Fitting an antibody to a DUF3024 protein

How does an antibody hold a surface that mixes charged side chains with nonpolar ones? Charges need partners at the right distance, and nonpolar groups need close cover without crowding. That is the problem posed by this helix-and-strand site on a DUF3024 domain-containing protein from Alcaligenaceae.

Target: MAFSELELARVHRTMASYIARRRPRPEIREQLDIGYSVEGQSVIIHEDRQLYDGSRLLEPIAKATWVKTQKVWKVFWMRADLRWHSYEPLAKTSTLDKVLAGLDADPYGCFWG

Starting antibody Fv: VH: EVQLQQSGAELVKPGASVKLSCTASGFTFTLYTMHWVKQRPEQGLEWIGRIDPGNGETKYDPKFQGKATITADTSSNSAYLQLSSLTSEDTAVYYCSRGDYGGFLDYWGQGTLVTVSA VL: DIQMTQSPSSLSASLGGKVTITCKASQDIDDFLAWYQHKPGKGPRLLIHYASELQPGIPSRFSGSGSGRDYSFSISNLEPEDIATYYCLQVVSPYTFGGGTKLEIK

Computed backbone of the complex, before any changes:
């Protein structure tokens, strides 16, 4: 079930603010940047790297999925097996802001380590 | 630096179709939306629609359903606007624009004039 | 669809003066509103997003305010370069522009 247009706009506002805080300085962004995308009820945070041929590689780092019936965000991290795994410290989080605060803290090095 | 370079002016006959292009650089094309906006002489701005190049999804203003088709090619970082069954009402400047993460149209192309003349 | 009613359709003001333009949405748009400046021969320029947040490089004499359905945009200390048409845009899809306000300076 996708977000309503207003819900989606609010998700984008929250994520835009987060990316603005986390992005490296402009002079580094050609080599390494971060961004996000929305797919259905999921927000996916990407590292955005320049490859040797000048193309961009998007690597998913974190996914947060809104579960409307439970009114929680479920958080996942990308492990070395290239699969999404539940991130237990943020398994059920009420707001996207709290999810993002938890990703920033990253006490186990799962997202930014 | 973000740049949107639009294709050149078009002079076309009523009943024909035209396809306008907008080539993006300076940002990751699949992470932002691409929008098209119409500006007729002495008229205001009208939002035509958008495409998400990452997944191909489109959204249109109902006024442009059946008139406009928006596509994107991620290999060339280009968005396209096709206008069908052209009439004098389609004579306008057409802008492409990038929708930033908040959905706001922050960078604009230079505009493409389409003139529909018998 | 969300309709945007922009007032006035035209304005004439003196250099150094102040003007105010309003936009009213047909429903609550939760500050998902932008203000644009449009000059002939150029693409529109984003001045303000989220109703009140000034874009980088835009002079502080431009300002926006409002909430819900009712939004205002002001230019103080008018300069000759401010001659343009100004538009609001609501960005809760499908997007809708206001009708525009042509600003002339005497």
């Amino acid at each position: 079930m996708a977000f309503s247009e207003l819900e989606l706009a609010r998700v984008h506002r929250t994520m835009a603010s987060y990316i603005a805080r986390r992005r490296p300085r402009p002079e580094i962004r050609e080599q390494l940047d971060i961004g996000y995308s929305v797919e259905g009820q999921s927000v996916i945070i990407h590292e955005d790297r320049q490859l040797y041929d000048g193309s961009r590689l998007l690597e998913p780092i974190a996914k947060a999925t809104w579960v409307k019936t439970q009114k929680v965000w479920k958080v996942f991290w990308m492990r070395a097996d290239l699969r999404w795994h539940s991130y237990e410290p943020l398994a059920k989080t009420s707001t996207l802001d709290k999810v993002l605060a938890g990703l920033d803290a990253d006490p186990y090095g799962c997202f930014w380590g | 630096e973000v740049q949107l370079q639009q294709s050149g002016a078009e002079l076309v006959k009523p009943g024909a179709s035209v396809k306008l292009s907008c080539t993006a650089s300076g940002f990751t094309f699949t992470l932002y939306t691409m929008h098209w906006v119409k500006q007729r002489p002495e008229q205001g701005l009208e939002w035509i629609g958008r495409i998400d190049p990452g997944n191909g999804e489109t959204k249109y203003d109902p006024k442009f359903q059946g008139k406009a088709t928006i596509t994107a090619d991620t290999s060339s970082n280009s968005a396209y606007l096709q206008l069908s069954s052209l009439t004098s009402e389609d004579t306008a400047v057409y802008y492409c624009s990038r929708g930033d993460y908040g959905g706001f149209l922050d960078y604009w192309g230079q505009g493409t004039l389409v003139t529909v003349s018998a | 669809d969300i309709q945007m009613t922009q007032s006035p359709s035209s304005l004439s003001a003196s250099l150094g003066g102040k003007v105010t333009i309003t936009c009213k949405a047909s429903q609550d748009i939760d500050d998902f509103l932008a203000w644009y400046q449009h000059k002939p021969g150029k693409g529109p320029r984003l001045l303000i997003h989220y109703a009140s947040e000034l874009q980088p490089g835009i002079p502080s004499r431009f300002s926006g305010s409002g909430s819900g359905r009712d939004y205002s945009f002001s230019i103080s200390n008018l300069e000759p370069e401010d001659i343009a048409t100004y538009y609001c845009l609501q960005v809760v899809s499908p997007y809708t522009f206001g009708g525009g306000t042509k600003l002339e300076i005497k």

Every structure and binding effect described here is a computational prediction, not a measurement. H: and L: mark the antibody's heavy and light chains, unprefixed residues belong to the target, and numbering is sequential along each chain. Each step edits the parent, the best design so far.

Step 1. Q: What does H:Y101D do in CDR-H3? A: It is predicted to weaken binding greatly, and the complex cannot be modelled with confidence. The tyrosine lies against helical A16 and I19 and strand residues G35 and Y36, with backbone hydrogen bonds to H12 and Y36. Aspartate probably covers too little of this largely nonpolar patch and brings an unpaired charge.

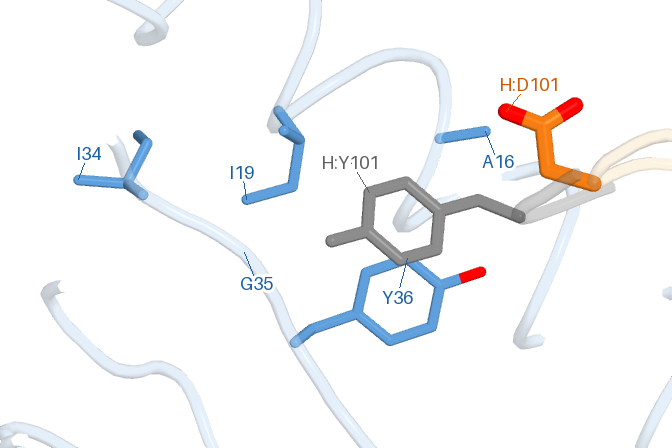
H:Y101D near A16, I19 and Y36, with the old side chain gray, the new one orange and target residues blue. In every panel, a dashed line is a polar contact in that particular model; the description keeps to bonds found in a majority of the models.

Step 2. Q: How do H:T28V, H:L31V and L:Y50M fare together? A: The variant is far inferior by the score, with no reliable placement. In CDR-H1, H:T28 hydrogen-bonds to D48, which valine's side chain cannot do, and H:L31 rests on L58. In CDR-L2, L:Y50 contacts R13. No single edit can be blamed.

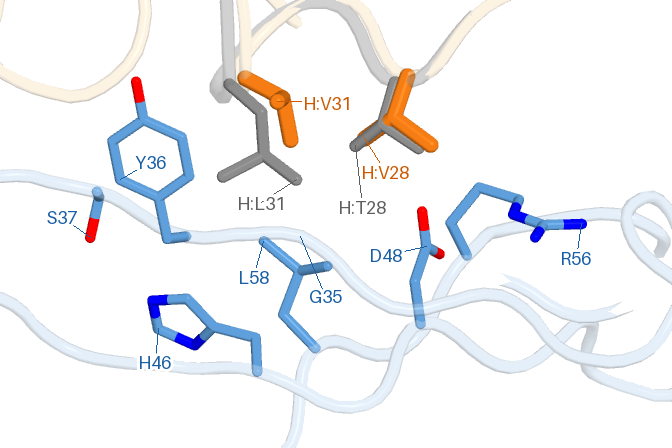
H:T28V and H:L31V near D48 and L58, with the variant laid onto the parent's pose.

Step 3. Q: What follows from adding a hydroxyl with L:F32Y in CDR-L1? A: The antibody is predicted to bind far more weakly, and its position becomes uncertain. Phenylalanine nestles against L6, A9, R10 and R13 on the helix. That niche may lack room or a partner for a hydroxyl.

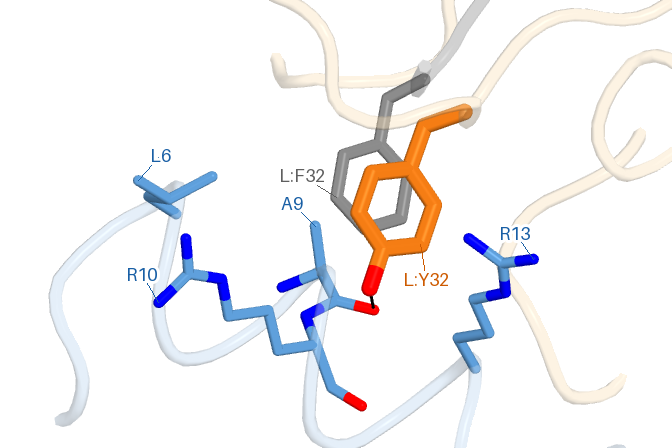
L:F32Y beside L6, A9, R10 and R13.

Step 4. Q: What about L:S93G in CDR-L3? A: The score is essentially unchanged, and the parent stays. Serine leans on E5, whereas glycine only grazes it, so serine's contact seems to contribute little.

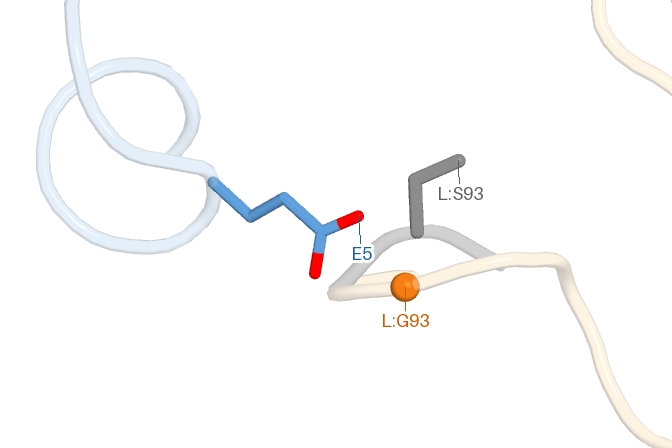
L:S93G beside E5.

Step 5. Q: What comes of lengthening an acid with L:D30E in CDR-L1? A: It is predicted to strengthen binding and becomes the parent. Glutamate keeps aspartate's salt bridge to R10 and also contacts L6. The extra methylene plausibly supplies nonpolar contact while the charge stays paired.

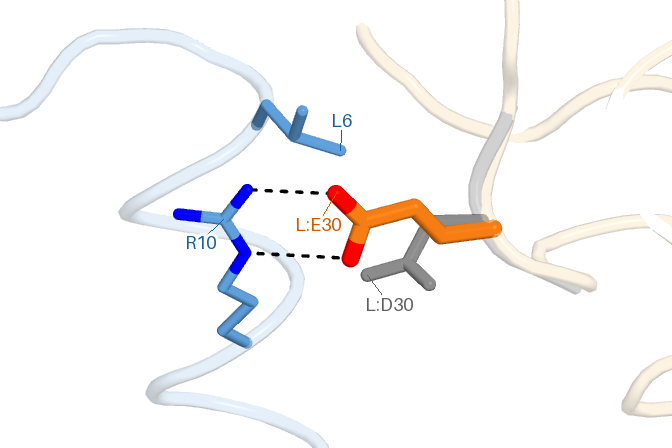
L:D30E beside L6 and R10.

Step 6. Q: How does H:Y101D behave in this new parent? A: It is again far inferior by the score, with no trustworthy model. The light-chain glutamate evidently cannot make up for removing the ring from A16, I19 and Y36.

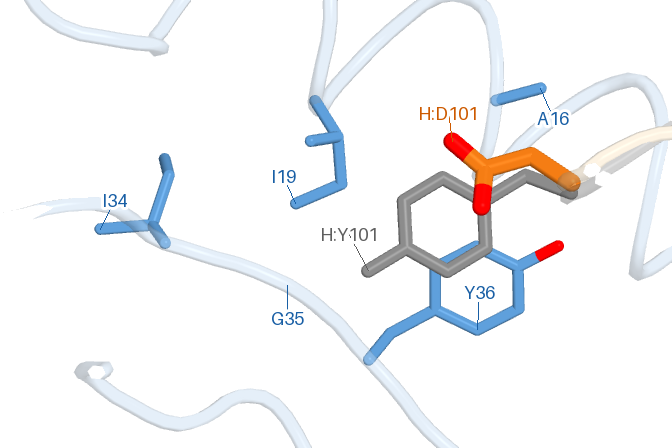
H:Y101D beside A16, I19 and Y36.

Step 7. Q: What happens with H:T28Y in CDR-H1? A: Predicted binding weakens sharply, and no dependable arrangement emerges. Threonine touches D48 and L58 and hydrogen-bonds to D48. Tyrosine also has a hydroxyl, but at the end of a bulky ring, probably too far out for the same bond.

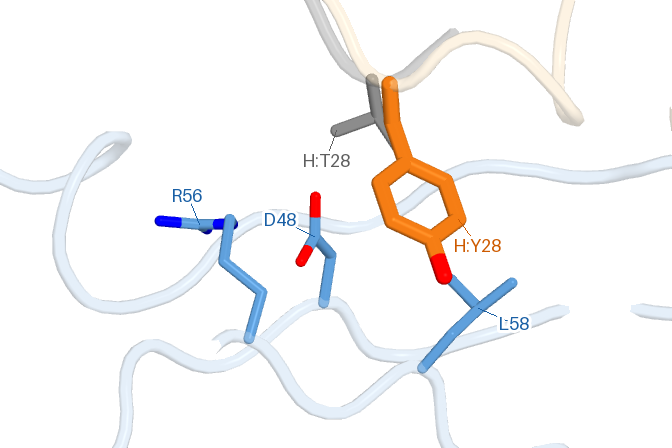
H:T28Y near D48, R56 and L58.

Step 8. Q: And a larger aromatic, H:Y101W? A: This variant is predicted to bind more weakly. Tryptophan keeps the backbone bonds and the contacts with A16, I19 and Y36, and also touches G35 and loop residue R23. The contacts do not explain the loss, though an aromatic ring is better tolerated than aspartate.

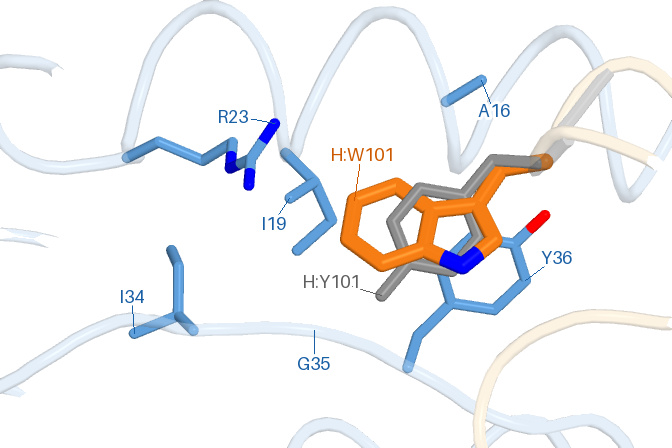
H:Y101W among A16, I19, R23, G35 and Y36.

Step 9. Q: What is the effect of H:T30R in CDR-H1? A: It is superior by the score and is carried forward. Threonine only brushes L58, while arginine settles against it. No salt bridge appears, so the gain probably comes from the reach of arginine's hydrocarbon stem.

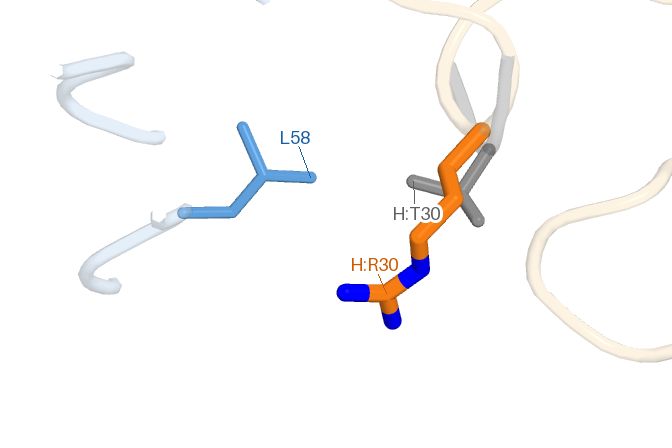
H:T30R beside L58.

Step 10. Q: With that arginine present, how does H:Y101D fare? A: Once more it is predicted to weaken binding severely, leaving the placement unresolved. Better cover of L58 apparently cannot replace the tyrosine spanning helix and strand.

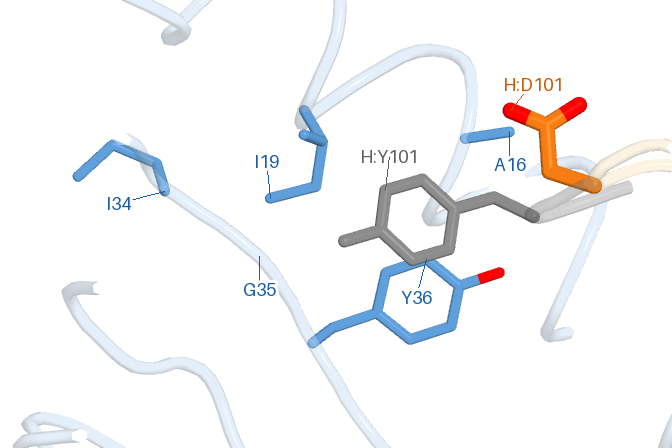
H:Y101D near A16, I19, G35 and Y36.

Step 11. Q: What does H:K59Y do in CDR-H2? A: It is inferior by the score. Lysine forms a salt bridge with E5, and tyrosine merely lies against that glutamate. Contact alone seems a poor substitute for opposite charge.

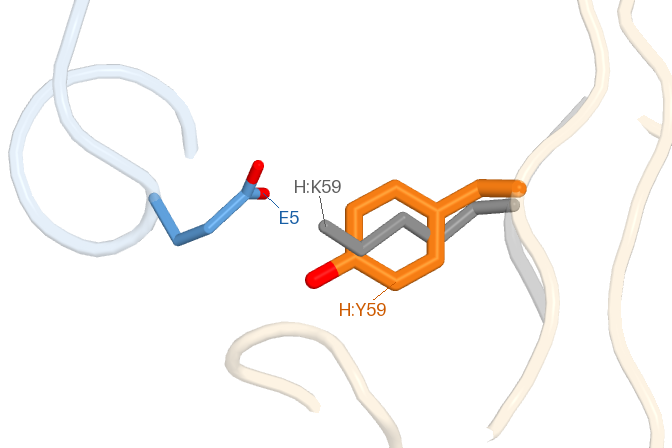
H:K59Y beside E5.

Step 12. Q: How does H:G103P fare in CDR-H3? A: The design is predicted to bind much more weakly. Glycine has no lasting contact with the target, and proline only skims H12, which explains little. Proline's restricted backbone may disturb the loop that presents H:Y101.

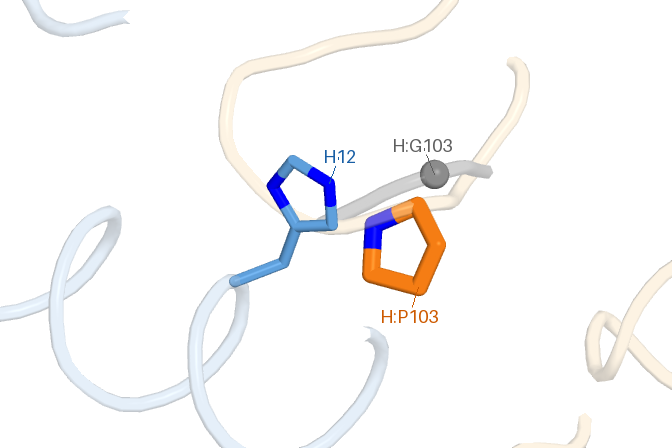
H:G103P near H12.

Step 13. Q: What if H:Y101D, L:E30D and L:F32I are combined? A: The result is far inferior by the score and cannot be placed reliably. Both aromatic rings go, and the acid facing R10 is shortened. H:Y101D alone causes such a drop, so we learn nothing separate about isoleucine.

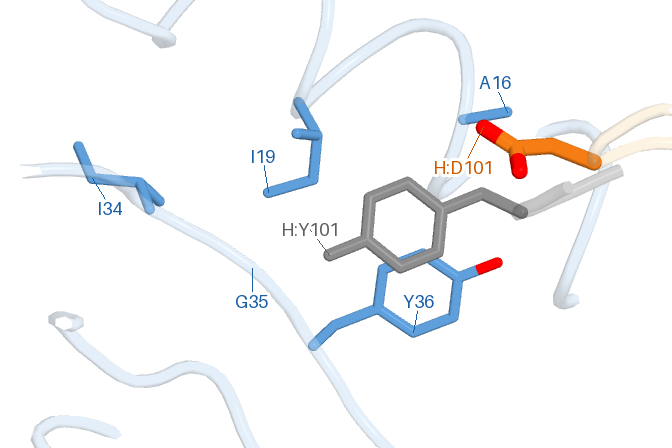
H:Y101D from the combined variant, near A16, I19 and Y36.

Step 14. Q: What about H:L31V, H:Y101T and H:G102R? A: Together they are predicted to weaken binding greatly, with no credible model of the complex. The side chain facing L58 shrinks, the tyrosine ring disappears, and arginine replaces a glycine that skirts H12 and A16. Lost cover and crowding are both plausible, but cannot be separated.

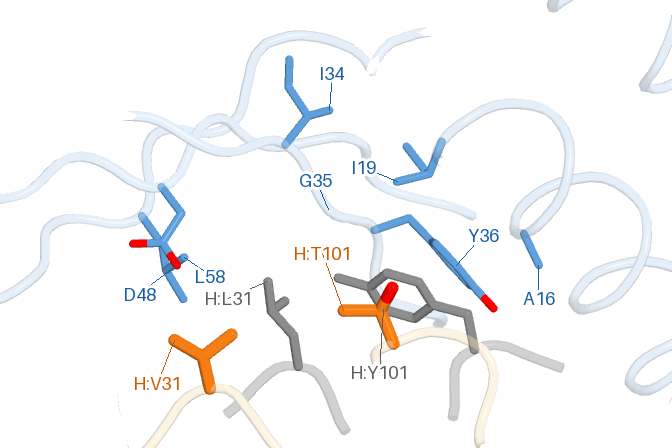
H:Y101T and H:L31V near A16, I19, Y36 and L58.

Step 15. Q: How do H:N55R in CDR-H2 and L:V92M and L:S93Q in CDR-L3 fare? A: They are far inferior by the score, and the antibody shifts. The parent's H:N55 hydrogen-bonds to E39, whereas arginine only grazes V38. The CDR-L3 pair lets go of E5 and L6, H:Y101 loses its backbone bonds, and H:T28 no longer rests on D48. New hydrogen bonds, from H:E1 to E30 and from H:Y32 to R23 and D33, evidently do not compensate. Which edit drives the shift is unknown.

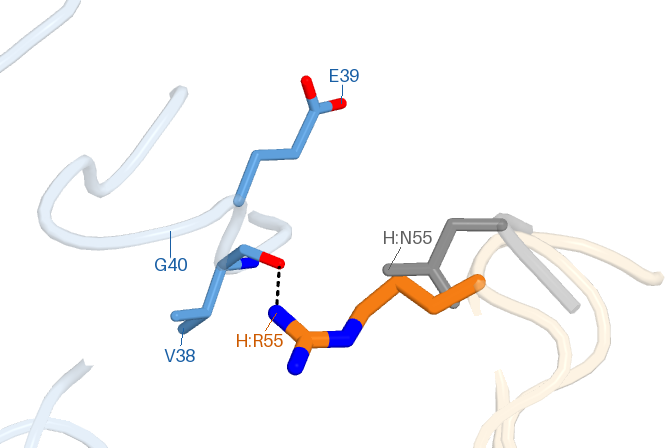
H:N55R near V38, E39 and G40.

Step 16. Q: What does the uncharged replacement L:E30M do? A: It is predicted to weaken binding greatly. The R10 salt bridge and L6 contact vanish, and methionine just brushes R13. Far away, H:Y101 loses its backbone bonds and H:T28 its packing against D48, while R23 gains a salt bridge with H:D100 but comes near the like-charged H:R98. The acid at L:30 may therefore help position the whole antibody.

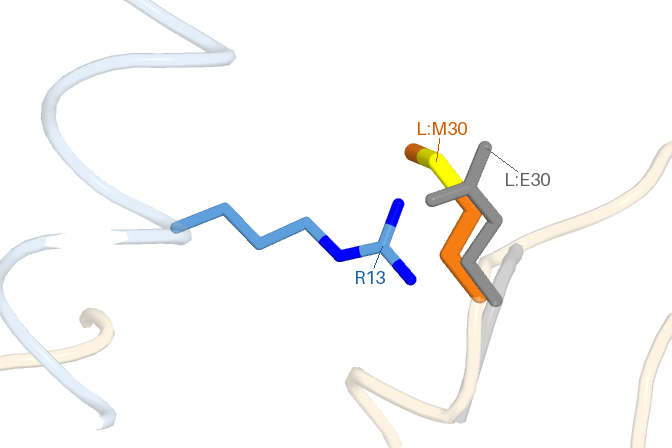
L:E30M near R13, with the parent laid onto the new pose.

Step 17. Q: And L:E30P at the same position? A: It is far inferior by the score, and the placement is uncertain. Like methionine, proline cannot pair with R10, and it may also distort CDR-L1.

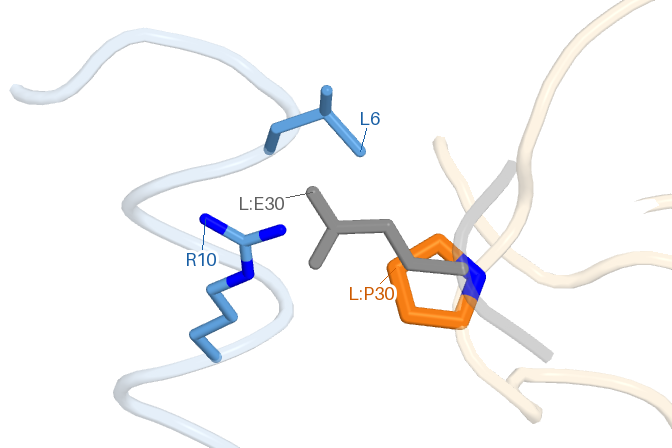
L:E30P near L6 and R10.

Step 18. Q: What do L:Y50A, L:V92I and L:S93V do together? A: The variant is predicted to bind more tightly and becomes the parent. Isoleucine keeps the contacts with E5 and L6, and valine keeps the one with E5. Alanine gives up tyrosine's contact with R13, which gains backbone hydrogen bonds with L:E30 and L:D31. H:K59 adds packing against E5, while H:Y101 loses its bond to H12. Removing the ring may free R13 to engage CDR-L1, but no edit can be credited alone.

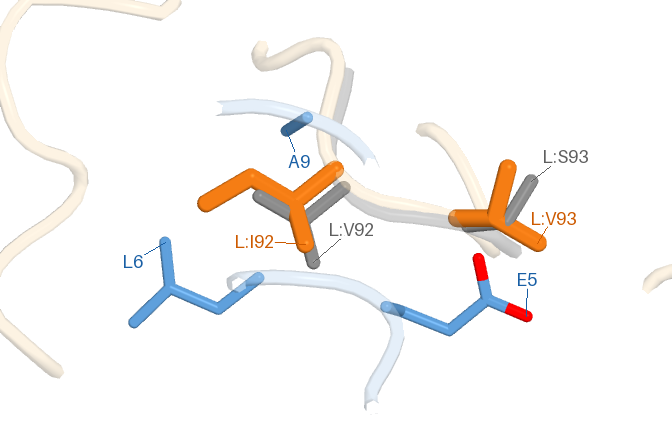
L:V92I and L:S93V beside E5, L6 and A9.

The best design overall carries H:T30R, L:D30E, L:Y50A, L:V92I and L:S93V. It is far superior to the start by the score, and its interface is predicted with confidence.

Final antibody Fv: VH: EVQLQQSGAELVKPGASVKLSCTASGFTFRLYTMHWVKQRPEQGLEWIGRIDPGNGETKYDPKFQGKATITADTSSNSAYLQLSSLTSEDTAVYYCSRGDYGGFLDYWGQGTLVTVSA VL: DIQMTQSPSSLSASLGGKVTITCKASQDIEDFLAWYQHKPGKGPRLLIHAASELQPGIPSRFSGSGSGRDYSFSISNLEPEDIATYYCLQVIVPYTFGGGTKLEIK

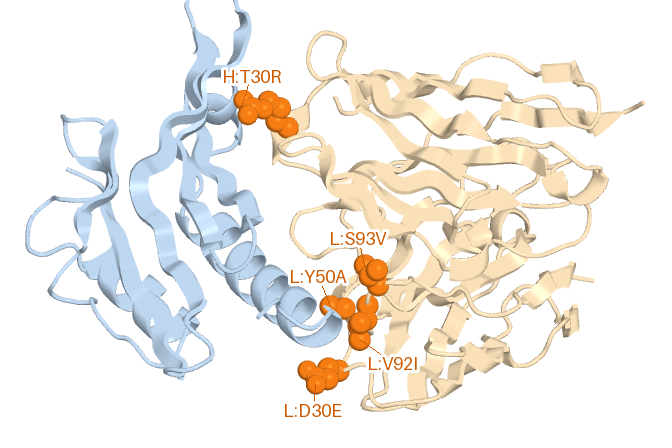
The final complex, with the target pale blue, the antibody pale orange and side chains that differ from the start as orange spheres.

What, then, does this target want? The predictions favor tyrosine at H:101 across A16, I19, G35 and Y36, and phenylalanine at L:32 against the helix. They favor paired charges, with glutamate at L:30 for R10 and lysine at H:59 for E5. On the strands, they favor a small hydrogen-bonding threonine at H:28 for D48 and a long arginine at H:30 over L58. The best model also keeps H:L31 on L58 and H:N55 bonded to E39, and combines a small L:50 with branched nonpolar residues at L:92 and L:93, though these choices are not isolated.

The predictions argue against an acid at H:101, enlarging either key aromatic, a bulky ring at H:28, proline at H:103, and removing the charge at L:30 or H:59.